A proline, the second of two in a row, marked one end of the binding site on a UPF0033 domain-containing protein from Aquificota. From its loop the site ran along two helices that mixed leucines with charged side chains. The binder was a helical miniprotein of 94 residues. All structures and shifts in binding described here came from computation, not experiment.

Target sequence: MGRVIRLDVRDMEPPQPLVEISRRLGELEEGDRLEVLGSRPFVNLIPRLEELGFKYSIEEVEEGYLLTVER

Starting binder: SEKEKEKKEREIKILQMHIDLVEAVIEDMKENNKPISDKIIKLYKKLIKKFKKYEKSEEVDEEEFDQLLDLFYKLLDLFKEIDPEYSEEFGFEY

Computed backbone of the complex, before any changes:
Amino acid sequence: MGRVIRLDVRDMEPPQPLVEISRRLGELEEGDRLEVLGSRPFVNLIPRLEELGFKYSIEEVEEGYLLTVER
Amino acid sequence: SEKEKEKKEREIKILQMHIDLVEAVIEDMKENNKPISDKIIKLYKKLIKKFKKYEKSEEVDEEEFDQLLDLFYKLLDLFKEIDPEYSEEFGFEY
């Protein structure tokens, strides 16, 4: 089983969240899971995730929005 | 290795998508007669030069990948200072 990489971007100003998520997407290996907690629903990231071929889900949680990404 | 090759290709795709975003904003600035500062031009040229070098290499270099992402960050941050609506219009927000 791979790693679970957790990233919290709620306190970051754009464009920092996009850059930091991109950094983690570059590091993600098969079997890894990236979990990103943010204050927005990640709508602008969806086309990028799809073009890169990642599996993803977005869930509203009490603390904001949770993006989960896998290869 | 095959894993390293796949990682390099993924990094190149990520970087290319970022470069496409930067170029789209620059083109919009030109079409709307907004001034493009010398700082933007220098950073863009540096980004393209470093990307082309990284693309030709077959090896993963995480420090170089991070430096390319930092150049991307600086350019997007400058674009947001020129026009705060660029962040929403071109999807710098998530």

In the starting model, the binder's first helix lay against target L25, L52 and F54, its third helix crossed target P15, V19 and R23, and its tail reached target R40. Each trial was compared with the reference, the best design up to that point, initially the starting binder.

Trial 1 combined L69M and E93Q. In the binder's third helix, L69 lay against target S22 and R23; in the tail, E93 touched target P14 and formed a salt bridge with R40. The variant's engagement with the target likely remained steady, and the reference stood. M69 touched target V19 and R23, while Q93 hydrogen-bonded to R40. These conservative changes seemed to offer comparable contacts.

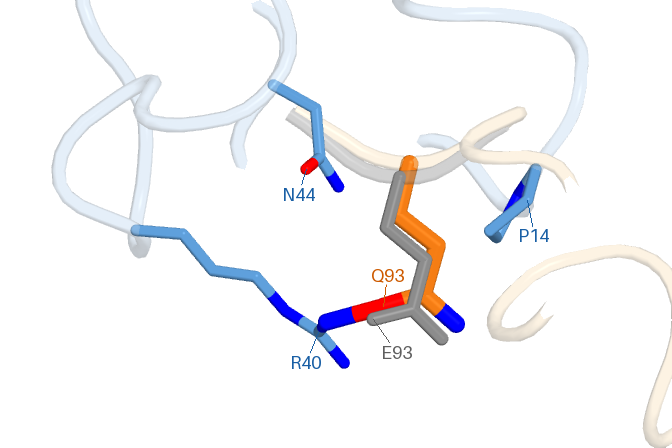
E93Q near target P14, R40 and N44, with the old side chain gray, the new one orange and target residues blue. The close-ups each come from a single predicted structure, whose polar contacts are dashed; the text counts only contacts that most of the models share.

Trial 2 made K7E and L76I. K7, in the first helix, formed a salt bridge with target E29, and L76, in the third, rested on target P15. The model suggested that the pair greatly hindered recognition, so neither was kept. I76 still met the proline, but E7 now placed a negative charge beside target E29. Replacing attraction with repulsion was the likelier cause.

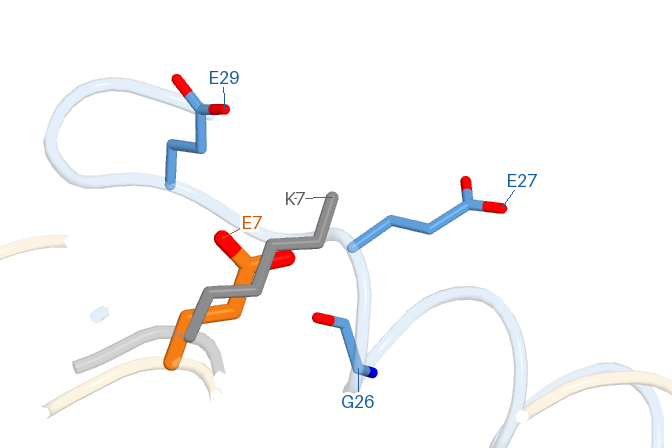
K7E beside target G26, E27 and E29.

Trial 3 paired L76V, at the same proline contact, with G91H, where the loop glycine only grazed target L18 and N44. Carrying both, the complex appeared about as stable in the model as the reference, which stayed. V76 still reached target P15 and H91 met P14, although the salt bridge from binder E93 to target R40 disappeared. A smaller hydrophobic side chain evidently could serve at position 76.

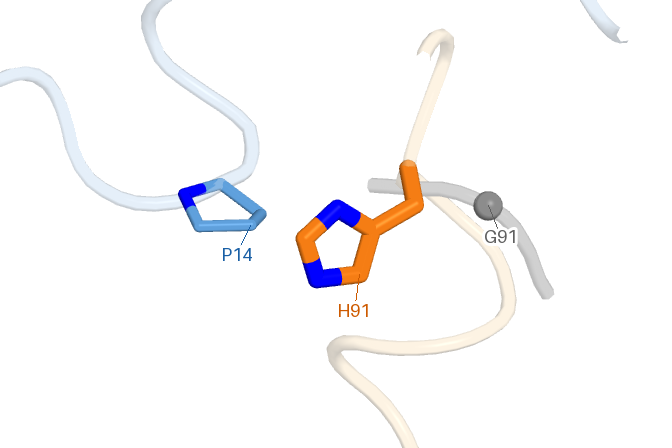
G91H near target P14, with the old binder laid onto the new pose.

Trial 4 altered the tail with F92K and Y94T. F92 covered target P15, while Y94 nestled among target V9, P17, G38, R40 and F42 and hydrogen-bonded to S39. Engagement likely faded sharply, and the variant was dropped. K92 merely brushed target R40, a like charge, and T94 moved to target L18. Both aromatic rings had gone at once, so the loss could not be assigned to either.

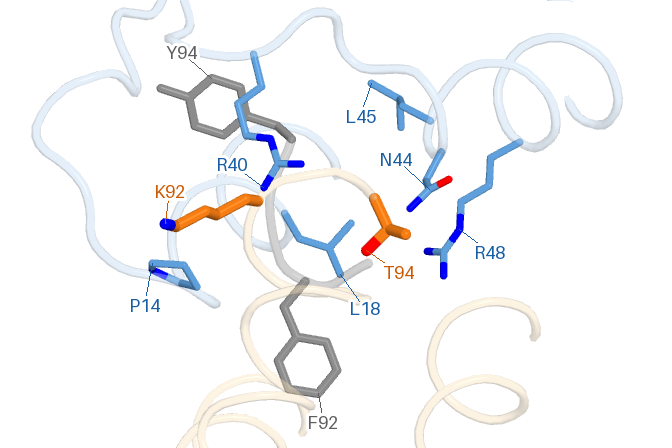
Y94T and F92K near target P14, L18, R40 and N44, with the old binder laid onto the new pose.

Trial 5 introduced R10Y and L69I. In the first helix, R10 hydrogen-bonded to the backbone of target L25, G26 and L28 and touched F54, but lay near the positive R71; L69 met target S22 and R23. The model suggested that the changes hindered recognition, and they were discarded. Y10 lay against target F54 and R71 without those hydrogen bonds. I69 kept only target R23, and nearby binder F72 lost target L18 and V19. Either change might have been responsible.

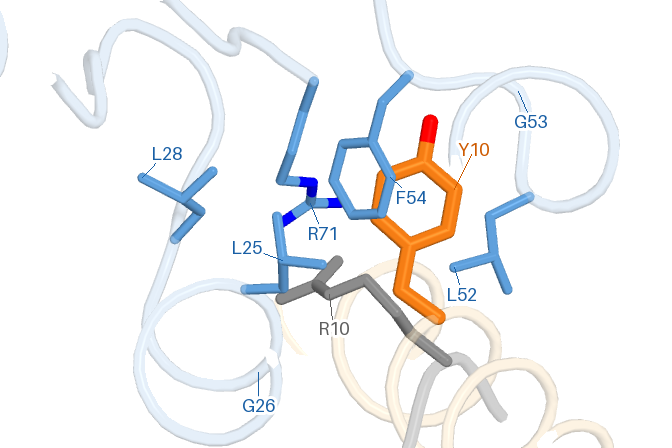
R10Y among target L25, G26, L28, F54 and R71.

Trial 6 combined K3E and Y94D. K3, at the start of the first helix, had no lasting contact, whereas Y94 was surrounded by target V9, P17, R40 and F42. With these changes, the predicted complex appeared more stable, and it became the reference. E3 also made no lasting contact; D94 lay against target R40, as did binder E93. An acidic tail may have suited that arginine, but the contacts explained the gain poorly. The tyrosine's many contacts had proved dispensable.

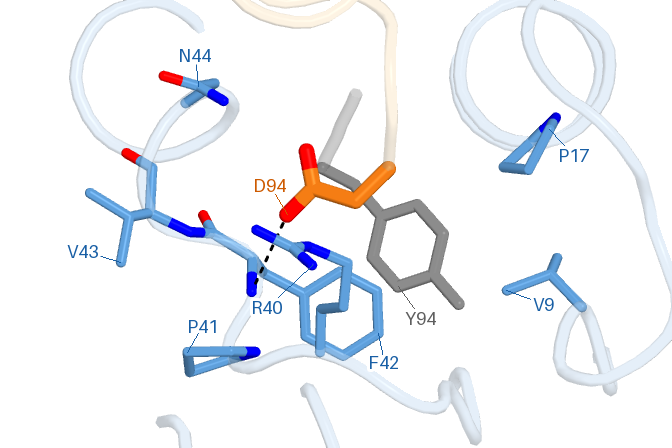
Y94D near target V9, P17, R40 and F42.

Trial 7 applied I14K and E93D to this new reference. I14, in the first helix, sat against target L25 and L52, and E93 paired with target R40. Predicted engagement fell steeply, and the variant was rejected. No reliable bound arrangement emerged. Pushing a charge between two leucines was plausibly costly, although the shorter acid at position 93 could have contributed.

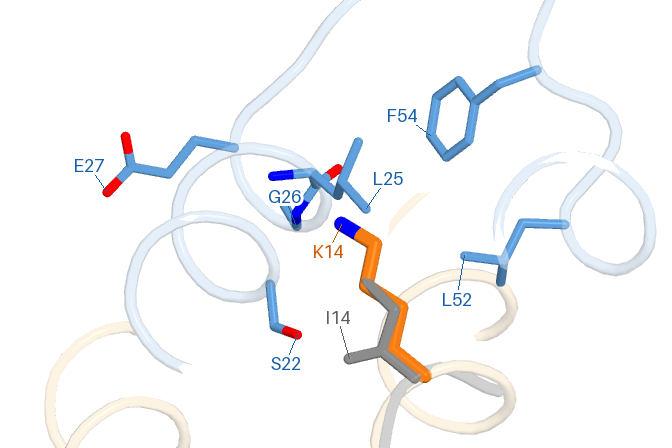
I14K near target L25 and L52, with the variant laid onto the earlier design's pose.

Trial 8 tested I14V and F92L, shrinking the side chains that met the target's two leucines and its P15, respectively. The model suggested severely hindered recognition, and the reference held. Again the binder could not be placed with confidence. Both replacements were hydrophobic, so size or shape apparently mattered at one or both positions.

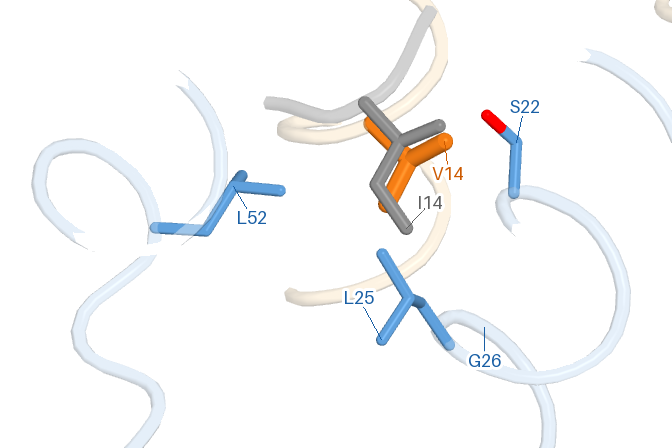
I14V near target S22, L25, G26 and L52.

Trial 9 brought together L69F, where leucine met target S22 and R23, and F92I, where phenylalanine covered target P15. The modelled complex appeared far less stable than the reference and was set aside. Its geometry was too uncertain to give contacts. A ring might have crowded position 69, or isoleucine might have been a poor substitute for the flat face that an aromatic ring offers a proline.

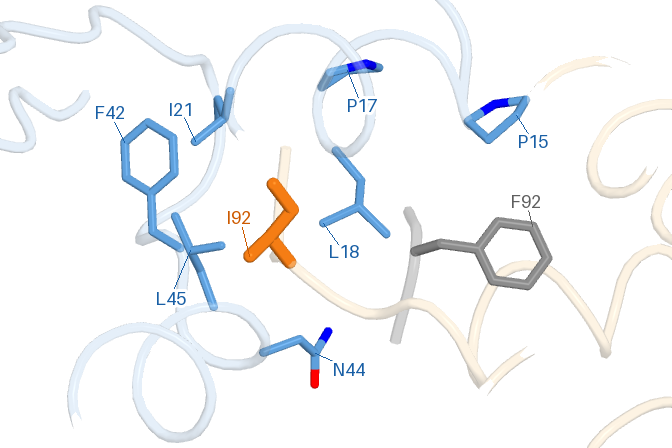
F92I near target P15, P17 and L18, with the variant laid onto the earlier design's pose.

Trial 10 made Y73L and F92Y. Y73, in the third helix, spanned target P15, Q16 and V19, while F92 met P15 from the tail. Engagement likely remained steady, leaving the reference in place. L73 gave up target Q16 but held P15 and V19, and Y92 kept P15 while adding target L18. Position 73 seemed able to manage without a ring, unless a gain at 92 masked a loss.

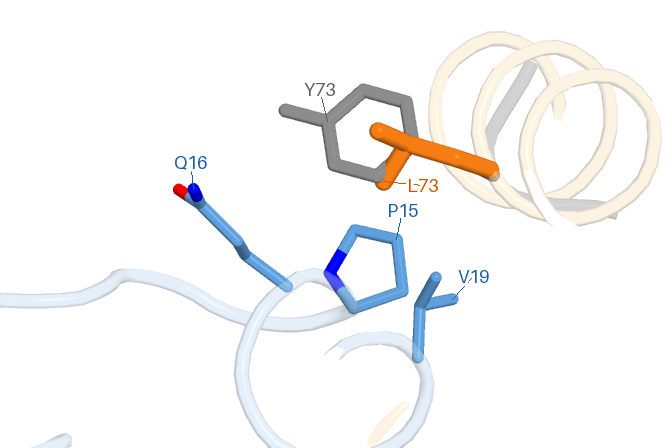
Y73L against target P15, Q16 and V19.

Trial 11 paired L21Q with D94S. L21, in the first helix, scarcely reached target L18 and R48, and D94 rested on target R40. The model suggested little effect on recognition, and neither change was adopted. Q21 remained peripheral, and S94 only skimmed target P17, L18, F42 and L45. The binder's terminal side chain therefore seemed to need neither a negative charge nor close packing.

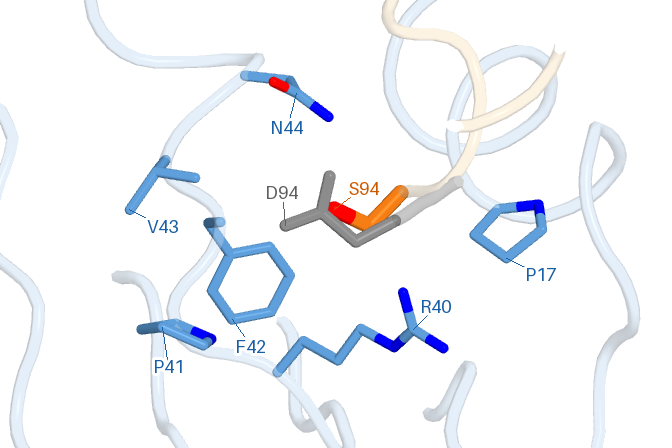
D94S near target P17, R40 and F42.

Trial 12 combined I14S, at the contact with target L25 and L52, and D94Y, which returned the original tyrosine to the residue beside target R40. The complex appeared much less stable by prediction, and the reference was retained. No dependable placement was found. Since the starting binder had docked with Y94, suspicion fell mainly on the small, polar S14, which could hardly cover the leucines.

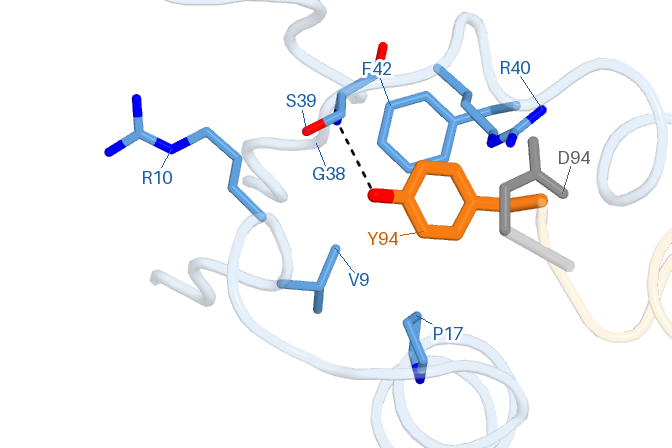
D94Y among target V9, P17, R40 and F42.

Trial 13 introduced K13R and L76V. K13, in the first helix, lay against target L52, and L76 against target P15. The variant's engagement likely weakened greatly, and it was not pursued. V76 held the proline, but R13 only grazed target E51 and L52, and binder H18 lost target L18. Because L76V had been tolerated in trial 3, K13R was the stronger suspect: the same charge did not guarantee the same packing.

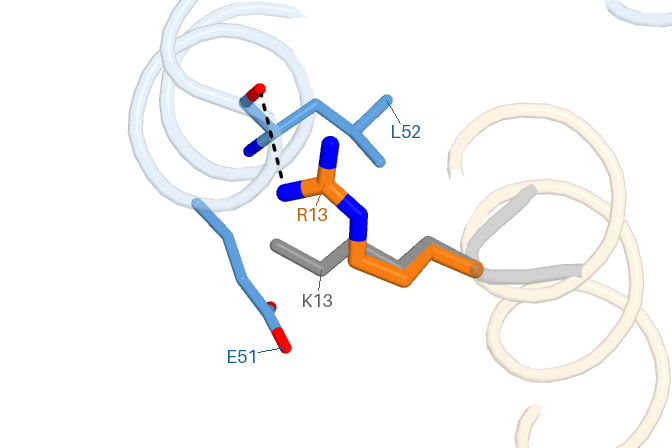
K13R beside target E51 and L52.

Trial 14 tested E6I and K13Y in the first helix, where E6 formed a salt bridge with target R71 and K13 touched target L52. The model suggested that recognition suffered heavily, so the reference stayed. I6 hardly reached the arginine; Y13 still met the leucine, but binder H18 again lost target L18. The broken salt bridge offered one explanation, and a first helix disturbed by the bulkier residue 13 another.

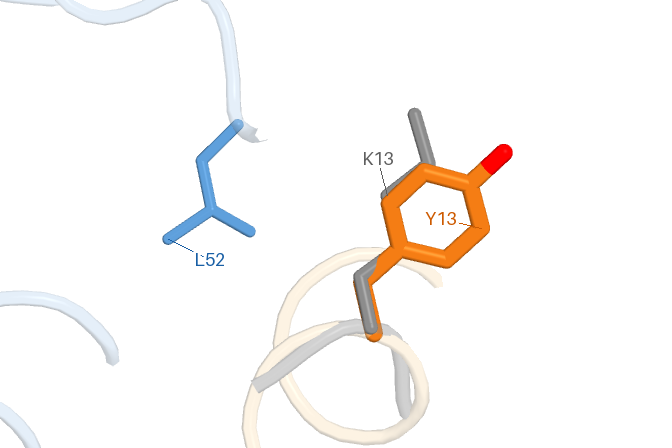
K13Y beside target L52.

Trial 15 made L69Y and L76Y, replacing the leucines that met target S22 and R23 and target P15, respectively. Carrying both tyrosines, the modelled complex appeared far less stable and was rejected. Both rings reached target V19, and Y69 hydrogen-bonded to target S22. In the first helix, however, binder R10 lost target F54 and binder K13 lost target L52. Added bulk on one helix may have levered the other out of position.

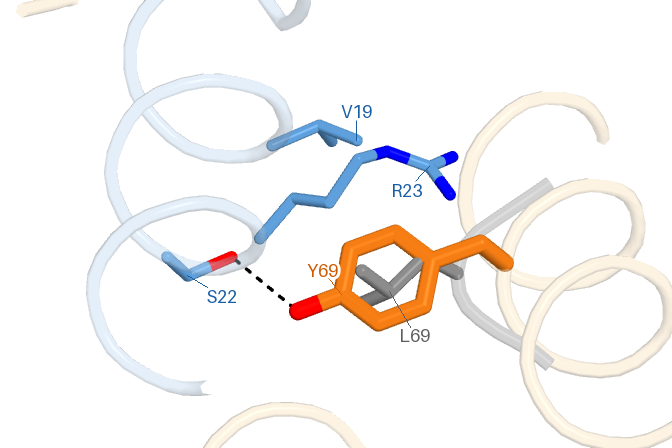
L69Y near target V19, S22 and R23.

Trial 16 paired F65Q and L69I in the third helix. F65 lay over target G26, and L69 against target S22 and R23. Predicted engagement faded drastically, and both changes were dropped. The model gave no trustworthy placement. Glycine leaves a helix surface open for a flat ring, which glutamine probably could not replace, but L69I had also been part of the setback in trial 5.

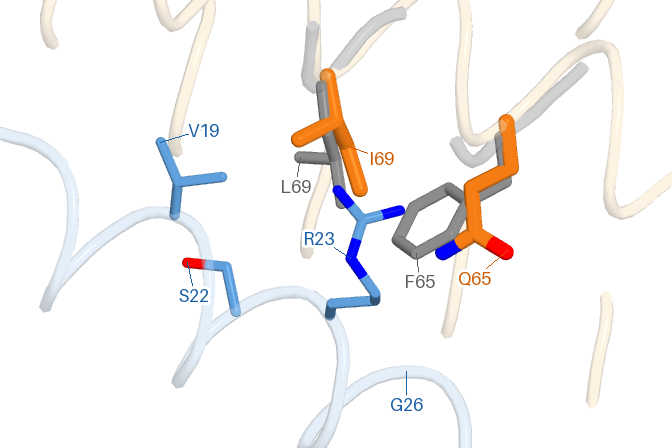
L69I and F65Q near target V19, S22, R23 and G26.

Trial 17 combined R10I and F92Y. R10 hydrogen-bonded to the backbone of target L25, G26 and L28 and touched both F54 and the like-charged R71; F92 covered target P15. The model suggested enhanced recognition, and the variant became the reference. I10 kept target F54 and R71, binder E3 gained a salt bridge with R71, and Y92 added target L18. F92Y had brought no net gain in trial 10, which pointed tentatively to R10I. Relief of repulsion may have helped, but R10Y had also removed the charge, so isoleucine's compact shape or the accompanying changes probably mattered too.

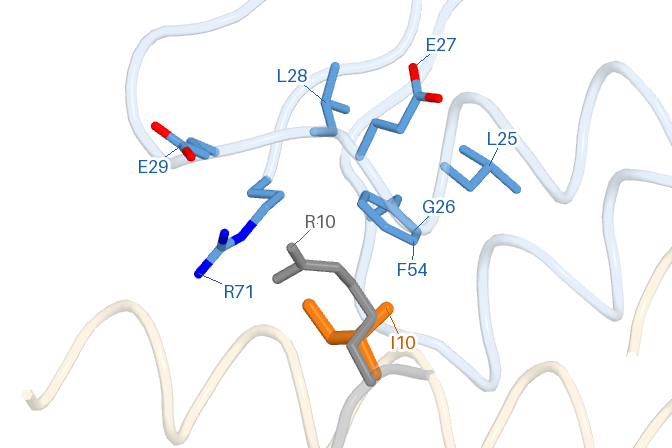
R10I among target L25, G26, L28, F54 and R71.

Trial 18 made F90T and Y92M. F90, in the fourth helix, only brushed target R48, while Y92 lay on target P15 and L18. The predicted complex appeared less stable than the reference, which was kept. T90 had no lasting contact, M92 left the proline and barely reached L18, and binder E93 lost a hydrogen bond to target N44. Removing the ring at 92 was again a plausible cause.

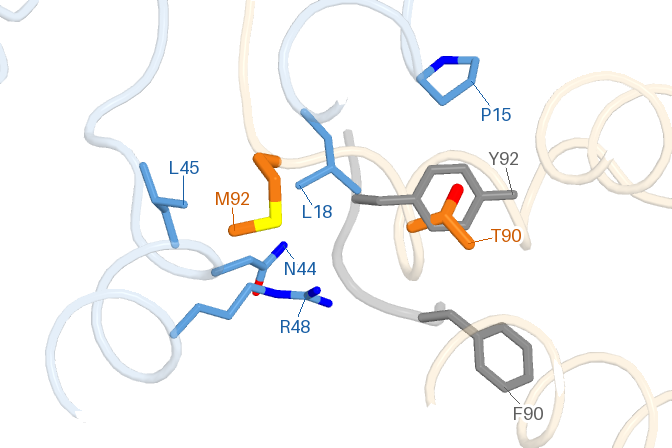
Y92M and F90T near target P15, L18, N44 and R48.

The best design overall was that of trial 17, carrying K3E, R10I, F92Y and Y94D. It was predicted to bind far better than the starting binder, with a confidently modelled interface.

Final binder: SEEEKEKKEIEIKILQMHIDLVEAVIEDMKENNKPISDKIIKLYKKLIKKFKKYEKSEEVDEEEFDQLLDLFYKLLDLFKEIDPEYSEEFGYED

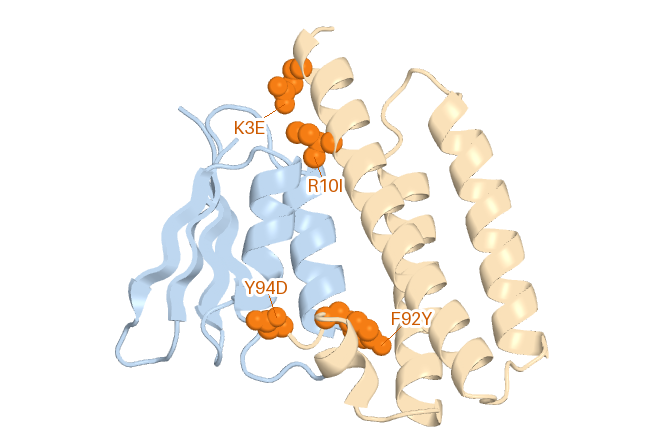
The whole final complex, with the target pale blue, the binder pale orange and side chains that differ from the start shown as orange spheres.

For this target, the predictions favored closely fitted hydrophobic contacts bordered by complementary charges, although paired changes left each position's share uncertain. The binder's first helix did best with isoleucine at 14 against target L25 and L52, isoleucine at 10 against target F54, and lysine at 13 along target L52. Binder E3 and E6 complemented target R71, and binder K7 complemented target E29. On the third helix, the favored residues were phenylalanine at 65 over target G26, leucine or methionine at 69, and hydrophobic side chains at 73 and 76 around target P15. Binder D66 and D70, never varied, paired with target R23. The tail did best with an aromatic ring at 92 on target P15, while aspartate or serine sufficed at 94.

The changes to avoid, by the same predictions, were a smaller or charged residue at binder position 14, a non-aromatic one at 92, bulkier replacements at 13, rings or isoleucine at 69, and the loss or reversal of the charges at 6 and 7.